# Minibinder mutations against a bacterial peptidase A2 domain-containing protein

A lysine projects from one of the target's strands and meets glutamates from both a strand and a helix of the starting binder. Beside it lie a valine-bearing strand, a tryptophan and a glutamine. The target is a bacterial peptidase A2 domain-containing protein, possibly a single domain of it, and the minibinder has 94 residues.

Target sequence: MATYSLELAGNLLLTKAAVAGPTGVKVVKLLVDTGSSYTILPVEVLESVACSPAESRERVRVVTGSGHLVLPKVSLAWLQCLGRKLDQMVVVAYTLPVGSFADGLLGMDFLRAVNARILITEGIIELDVDSQ

Starting binder: DRRRKQGIRRFFRLGKHLIQIDALVEIREGEKVIVHKRVSSALILEKGKPPQIYPLNMSEIFDAKKYTEAQIEKEIEDFLNVAFEVVVNYIKAQ

All structures and binding effects here are model predictions, and experiments might show something different.

At the start, binder residues N57 to E60 run along the target's V25 to V27 strand, pairing backbone to backbone. Binder E60 and E75 form salt bridges with that lysine, K16, and the binder's helix extends across target V27, W78 and Q80. Each mutant is made from, and compared with, the parent, meaning the best design so far. Mutations are always in the binder, and target residues are marked as such.

## L18->E

This mutation leaves predicted binding essentially unchanged and is not kept. Neither leucine nor glutamate at this position on the binder's second strand makes lasting contact with the target.

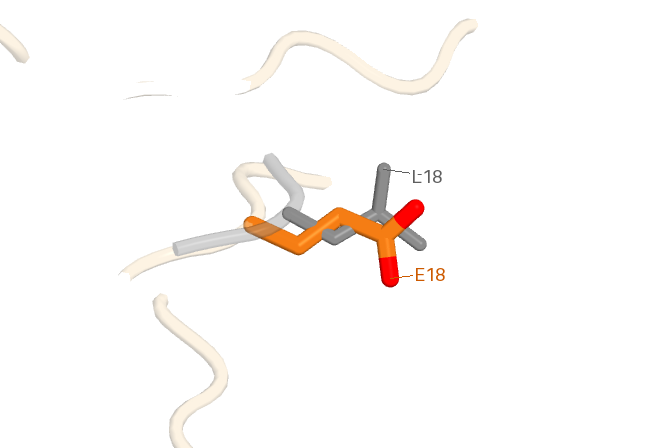
L18->E, with the old side chain gray and the new one orange; target residues, blue in close-ups, are too distant to appear. Only one of the repeated predictions is pictured each time, with dashes for its possible hydrogen bonds; a bond that most other predictions lack is treated as absent in the text.

## Q6->L

Q6->L is predicted to impair binding severely and is dropped. The glutamine, on the first strand, has no persistent target contact, yet the mutant cannot be placed reliably on the target. The contacts do not explain the loss.

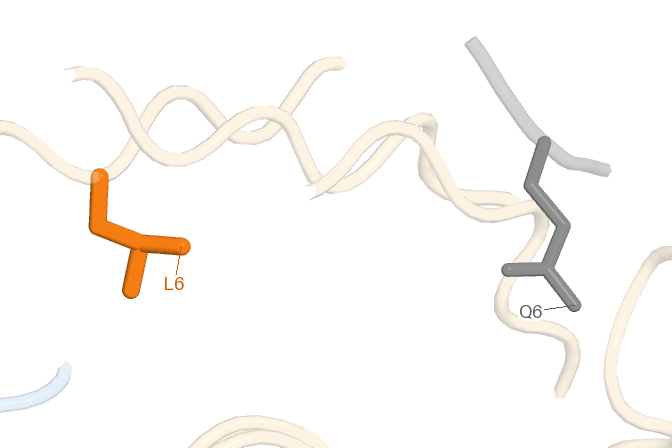
Q6->L, with no target residue near enough to draw.

## A83->V

This mutant outperforms the parent in silico and replaces it. Neither residue at this helix position engages the target, but neighbouring V82 gains packing against target V27 while M58 loses it. The larger side chain may adjust how the helix sits against the binder's own strands.

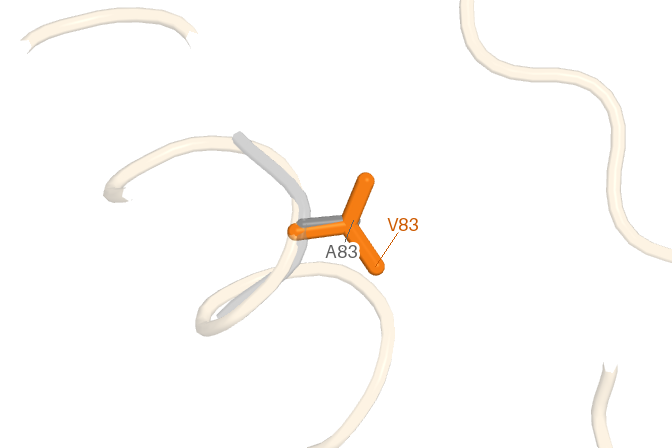
A83->V, with no target residue within drawing range.

## F11->I + S40->A + Y54->K

The predicted effect is positive, and all three mutations are carried forward. Positions 11 and 54 lie on strands and 40 in a loop, with no steady hold on the target before or after. At the interface, E60 loses some packing against target K16, which does not explain the gain, and no single mutation can be credited.

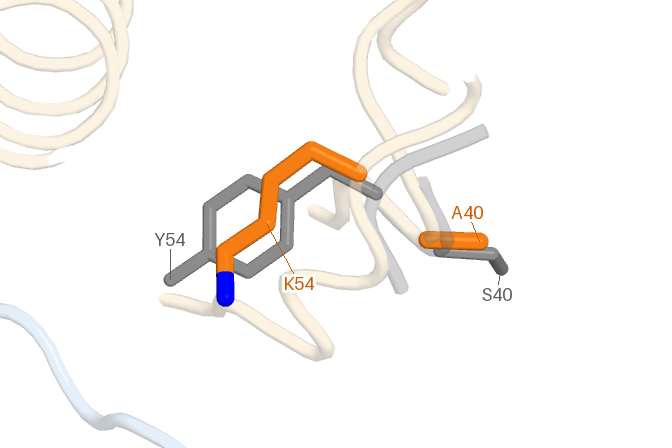
Y54->K and S40->A, with no target residue close enough to show.

## E75->Y + N89->S

Together these helix mutations are predicted to destabilize the complex greatly, so the parent stays. In the parent, E75 forms salt bridges with target K16 and K29, despite lying near target E7. N89 rests against target Q80 and hydrogen-bonds to it and to the backbone of target G83. The mutant has no dependable bound structure. Tyrosine removes the charge and serine shortens the reach, and either could be responsible.

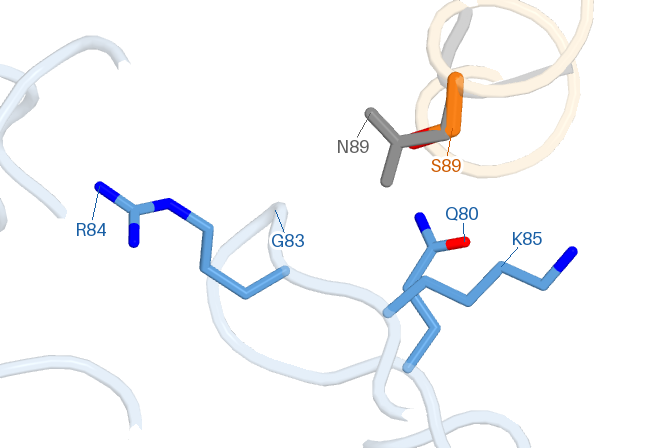
N89->S beside target Q80, G83, R84 and K85.

## E60->D

The aspartate mutant underperforms by a wide margin in silico and is discarded. Like the glutamate on this pairing strand, it forms a salt bridge with target K16 and lies against target V27, so the contacts alone do not explain the drop. A side chain shorter by one methylene may make the same interactions with poorer geometry.

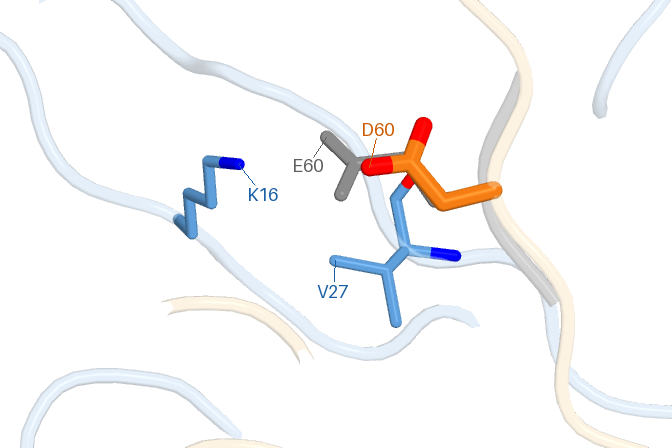
E60->D with target K16 and V27.

## D78->S + V82->T + E85->R

The predicted effect is strongly negative, and none of these is kept. Along the parent's helix, D78 leans on target K16 near target E7, V82 covers target K16 and V27, and the backbone of E85 hydrogen-bonds to target Q80. The mutant's placement is uncertain. Removing acids near the target's lysines or putting a hydroxyl into a nonpolar contact could each be costly.

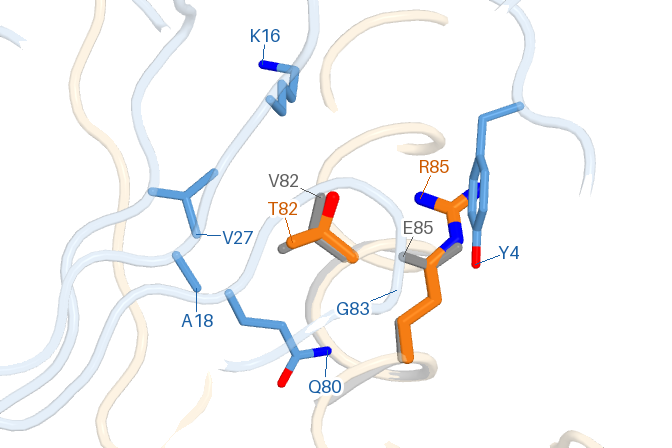
V82->T and E85->R with target Y4, K16, A18, V27, Q80 and G83.

## N57->T + S59->A + E60->N

This set is predicted to impair binding sharply and is rejected. In the parent, loop residue N57 hydrogen-bonds to the backbone of target T23 and touches target G24, S59 hydrogen-bonds to target K26, and E60 pairs with target K16. Backbone bonds to target V25 and V27 could in principle survive these mutations, yet no reliable complex emerges. This suggests that side chains also matter along this stretch.

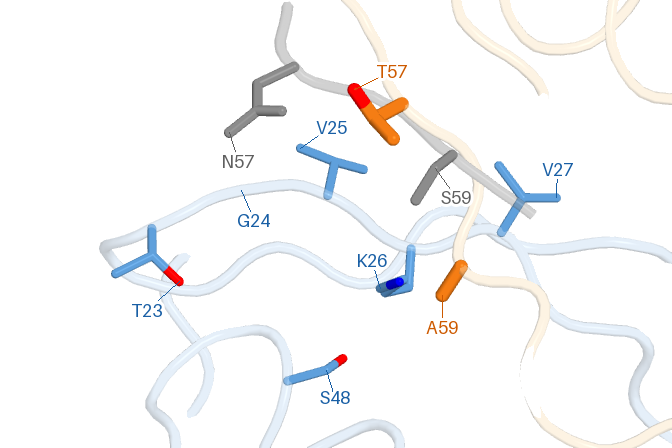
N57->T and S59->A along target T23 to V27, with target S48.

## K37->E + E75->F

In silico, the pair underperforms badly, leaving the parent in place. K37, on the third strand, sits near the like charge of target K16, so an acid there looks reasonable. Phenylalanine at 75, however, cannot make the salt bridges to target K16 and K29. That is a plausible cause, but the mutant has no trustworthy pose and neither mutation is tested alone.

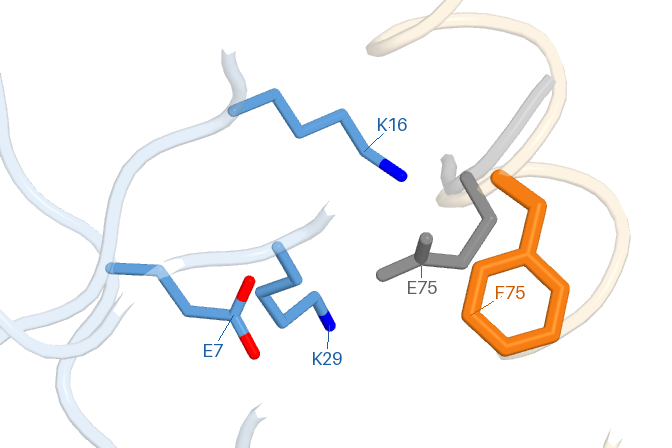
E75->F among target E7, K16 and K29.

## I61->V + E75->A + F79->M

These mutations are predicted to destabilize the complex severely and are set aside. Strand residue I61 has no regular target partner, whereas E75 bridges the target's lysines and F79 rests on target V27. The mutant finds no well-defined binding position. Tyrosine, phenylalanine and alanine at 75 all accompany large losses, which suggests that the acid matters, although each comes with other mutations.

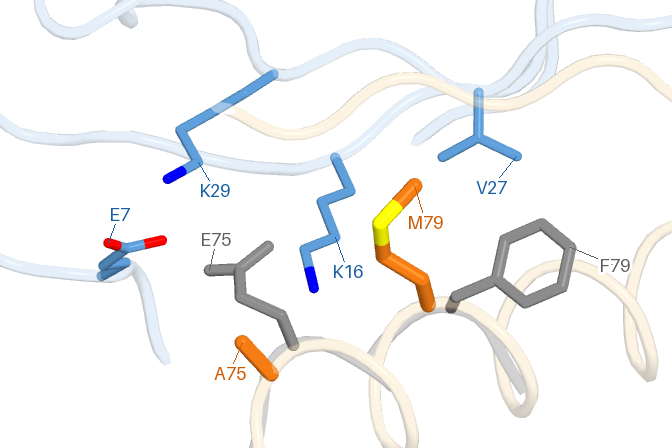
E75->A and F79->M with target E7, K16, V27 and K29.

## E60->V + D78->E + V82->W

Here the predicted effect is negative and large, so the parent is retained. E60, D78 and V82 all contact target K16 in the parent, and E60 and V82 also meet target V27. The new contacts cannot be assigned with confidence. Valine gives up a salt bridge and tryptophan may crowd the helix against the target, while the longer acid at 78 evidently does not rescue the set.

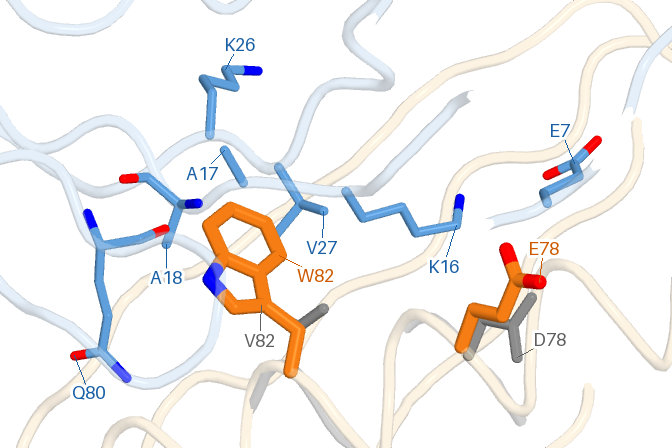
V82->W and D78->E near target E7, K16, A17, A18, V27 and Q80.

## E60->F

Phenylalanine is predicted to impair binding greatly and is not adopted. Its ring lies against target K16 and V27 but cannot form the glutamate's salt bridge. D78 pairs with target K16 instead, K37 is no longer near that lysine, and V82 loses its packing on target K16 and V27. Taken with E60->D, this suggests that position 60 needs both the charge and the length of glutamate.

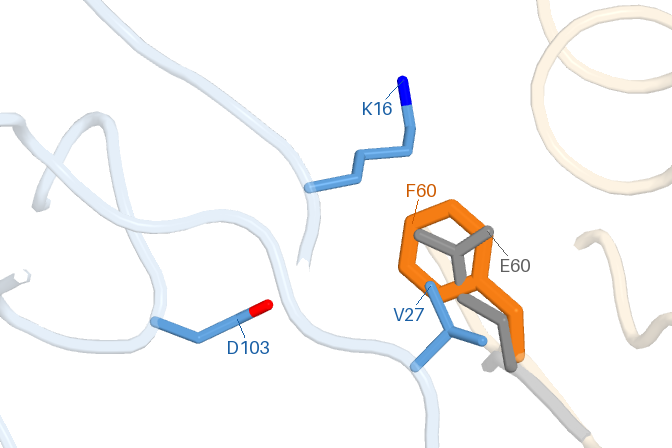
E60->F with target K16, V27 and D103.

## E85->Q

The predicted effect is neutral, and the parent stands. Glutamate and glutamine both hydrogen-bond to target Q80 through the helix backbone, so the side chain's charge appears to contribute little.

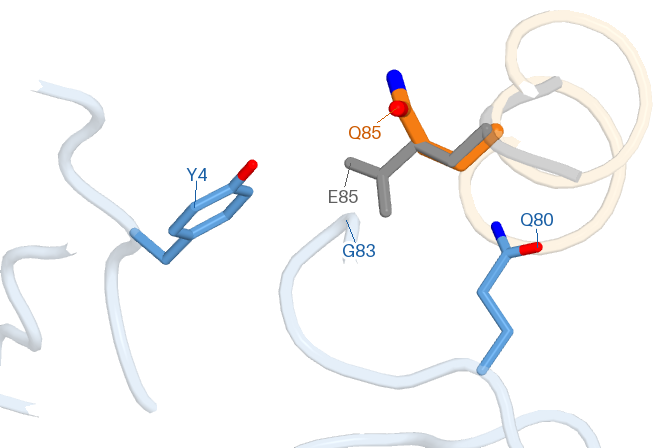
E85->Q near target Y4, Q80 and G83.

## K37->P + I61->T

These strand mutations are predicted to improve binding, and the mutant becomes the parent. Proline removes the positive charge near target K16, and neither new residue has a lasting target contact. E60 regains packing against target K16 and the backbone of E75 gains a hydrogen bond to it, while V82 loses touch with it. Relief of charge repulsion is a plausible reason, though the two mutations are not separated.

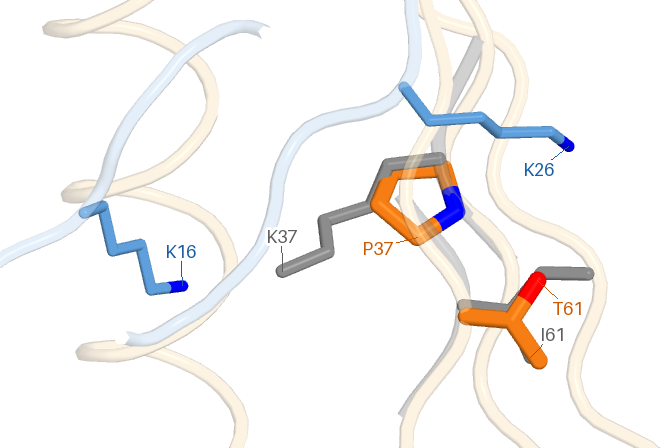
K37->P and I61->T with target K16 and K26.

## F79->R + E85->R

This mutant underperforms heavily in silico and goes no further. The parent's F79 covers target V27 and its E85 backbone bonds to target Q80, whereas the mutant has no credible docked arrangement. Arginine at 79 would put a positive charge on a nonpolar patch flanked by target lysines, a likely mismatch.

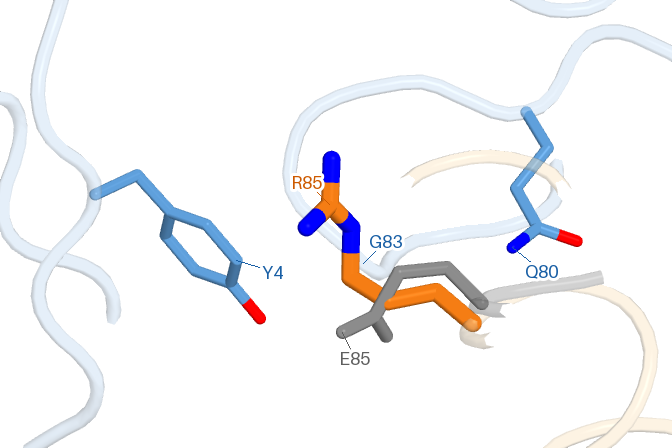
E85->R from the paired mutations, with target Y4, Q80 and G83.

## V82->E

V82->E is predicted to destabilize the complex, so valine stays. Valine simply rests on target V27. Glutamate keeps that contact, reaches target A17, and hydrogen-bonds to target Q80 and the backbone of target A18. Further along the helix, V86 gains contacts with target Q80, while E85 loses its backbone bond and N89 its packing there. The new bonds may not repay the cost of partly burying a charge.

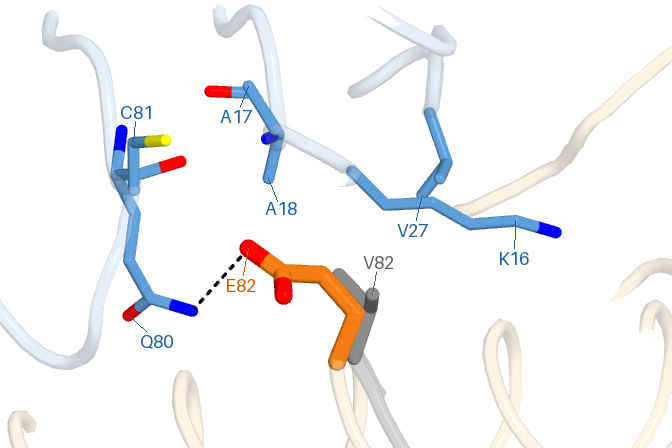
V82->E among target K16, A17, A18, V27, Q80 and C81.

## E85->R

Alone, this mutation performs on a par with the parent in silico and is not carried forward. The backbone bond to target Q80 gives way to glancing contacts with target Y4, Q80 and G83, at no evident cost. The large loss with F79->R + E85->R therefore probably comes from F79->R, by itself or in combination.

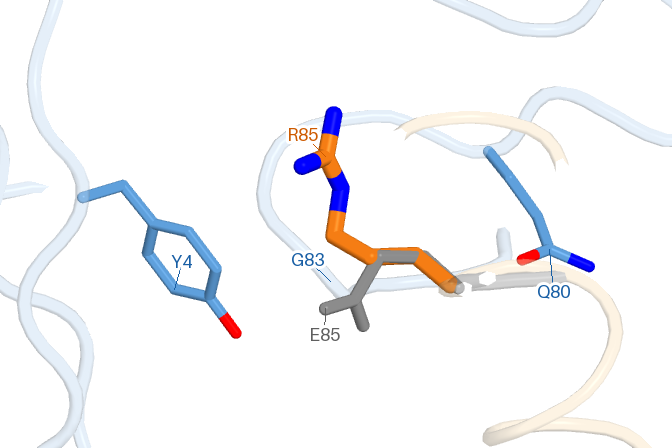
E85->R beside target Y4, Q80 and G83.

## L56->M + M58->F + V82->F

The predicted effect is negative, and the parent is unchanged. Loop position 56 only grazes target V25 with either side chain. F58 extends beyond target V25 to target A18, V27 and W78, and F82 beyond target V27 to target K16, A17 and A18. Meanwhile, E60 loses its packing and E75 its backbone bond to target K16, and T61 replaces S59 in bonding to target K26. The rings add contact, but their bulk may displace better-fitting neighbours.

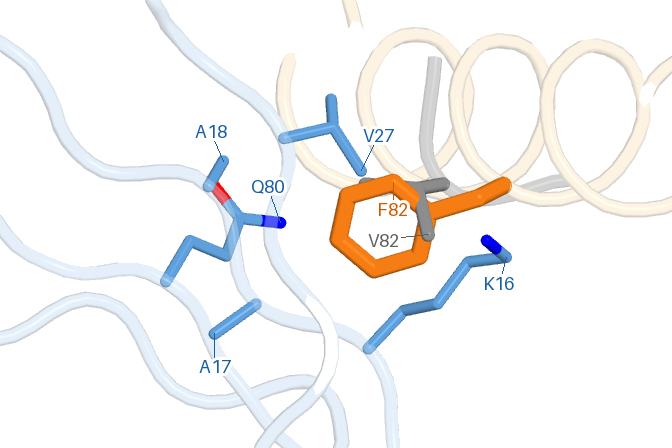
V82->F with target K16, A17, A18, V27 and Q80.

## H17->R + E29->Q + S59->W

Predicted binding stays about level, and the mutations are not kept. Positions 17 and 29, on the second strand, make no sustained target contact in either form. W59 preserves the backbone pairing with target V25 and V27 and spreads over target G24, V25, K26, S48 and V49. The serine's hydrogen bond to target K26 is lost, but T61 supplies one, which may help explain the tolerance.

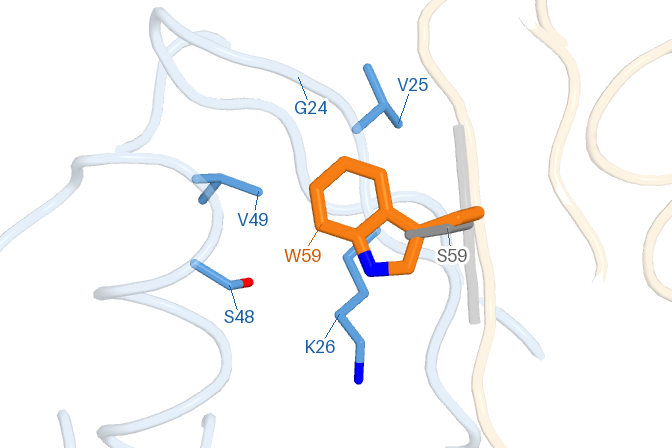
S59->W with target G24, V25, K26, S48 and V49.

## F11->I + K37->P + S40->A + Y54->K + I61->T + A83->V

The best design is the parent that emerges from K37->P + I61->T. It carries these six mutations and far outperforms the starting binder in silico, although none of the new side chains is in steady contact with the target.

Final binder: DRRRKQGIRRIFRLGKHLIQIDALVEIREGEKVIVHPRVASALILEKGKPPQIKPLNMSETFDAKKYTEAQIEKEIEDFLNVVFEVVVNYIKAQ

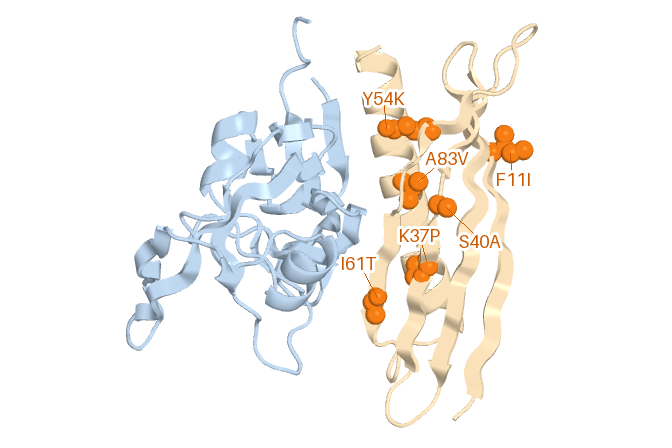
The final complex, with the target pale blue, the binder pale orange and the side chains that differ from the start as orange spheres.

## What the target wants from a binder

The predictions favor a binder whose positions 57 to 60 run along target V25 to V27 with backbone pairing, and whose acids meet the target's lysines. Glutamate at 60, facing target K16, has the clearest support, since both aspartate and phenylalanine fare far worse. Glutamate at 75, between target K16 and K29, is supported only by combined mutations. Position 59 accepts serine or, in the one combination tested, tryptophan.

The favored nonpolar contacts are M58 on target V25, F79 and a compact V82 on target V27, and V86 on target W78. Asparagines at 57 and 89 provide hydrogen bonds at either end of the interface, though neither is tested alone. Position 85 tolerates acidic, neutral and basic side chains.

The predictions argue against shortening or removing the acid at 60, putting glutamate at 82, and replacing Q6 with leucine. Less directly, they disfavor losing the acid at 75, positive charge at 37 or 79, and bulky aromatics at 82. Extra contacts alone do not improve predicted binding here, and the favored designs keep the side chains that already fit around target K16 and V27.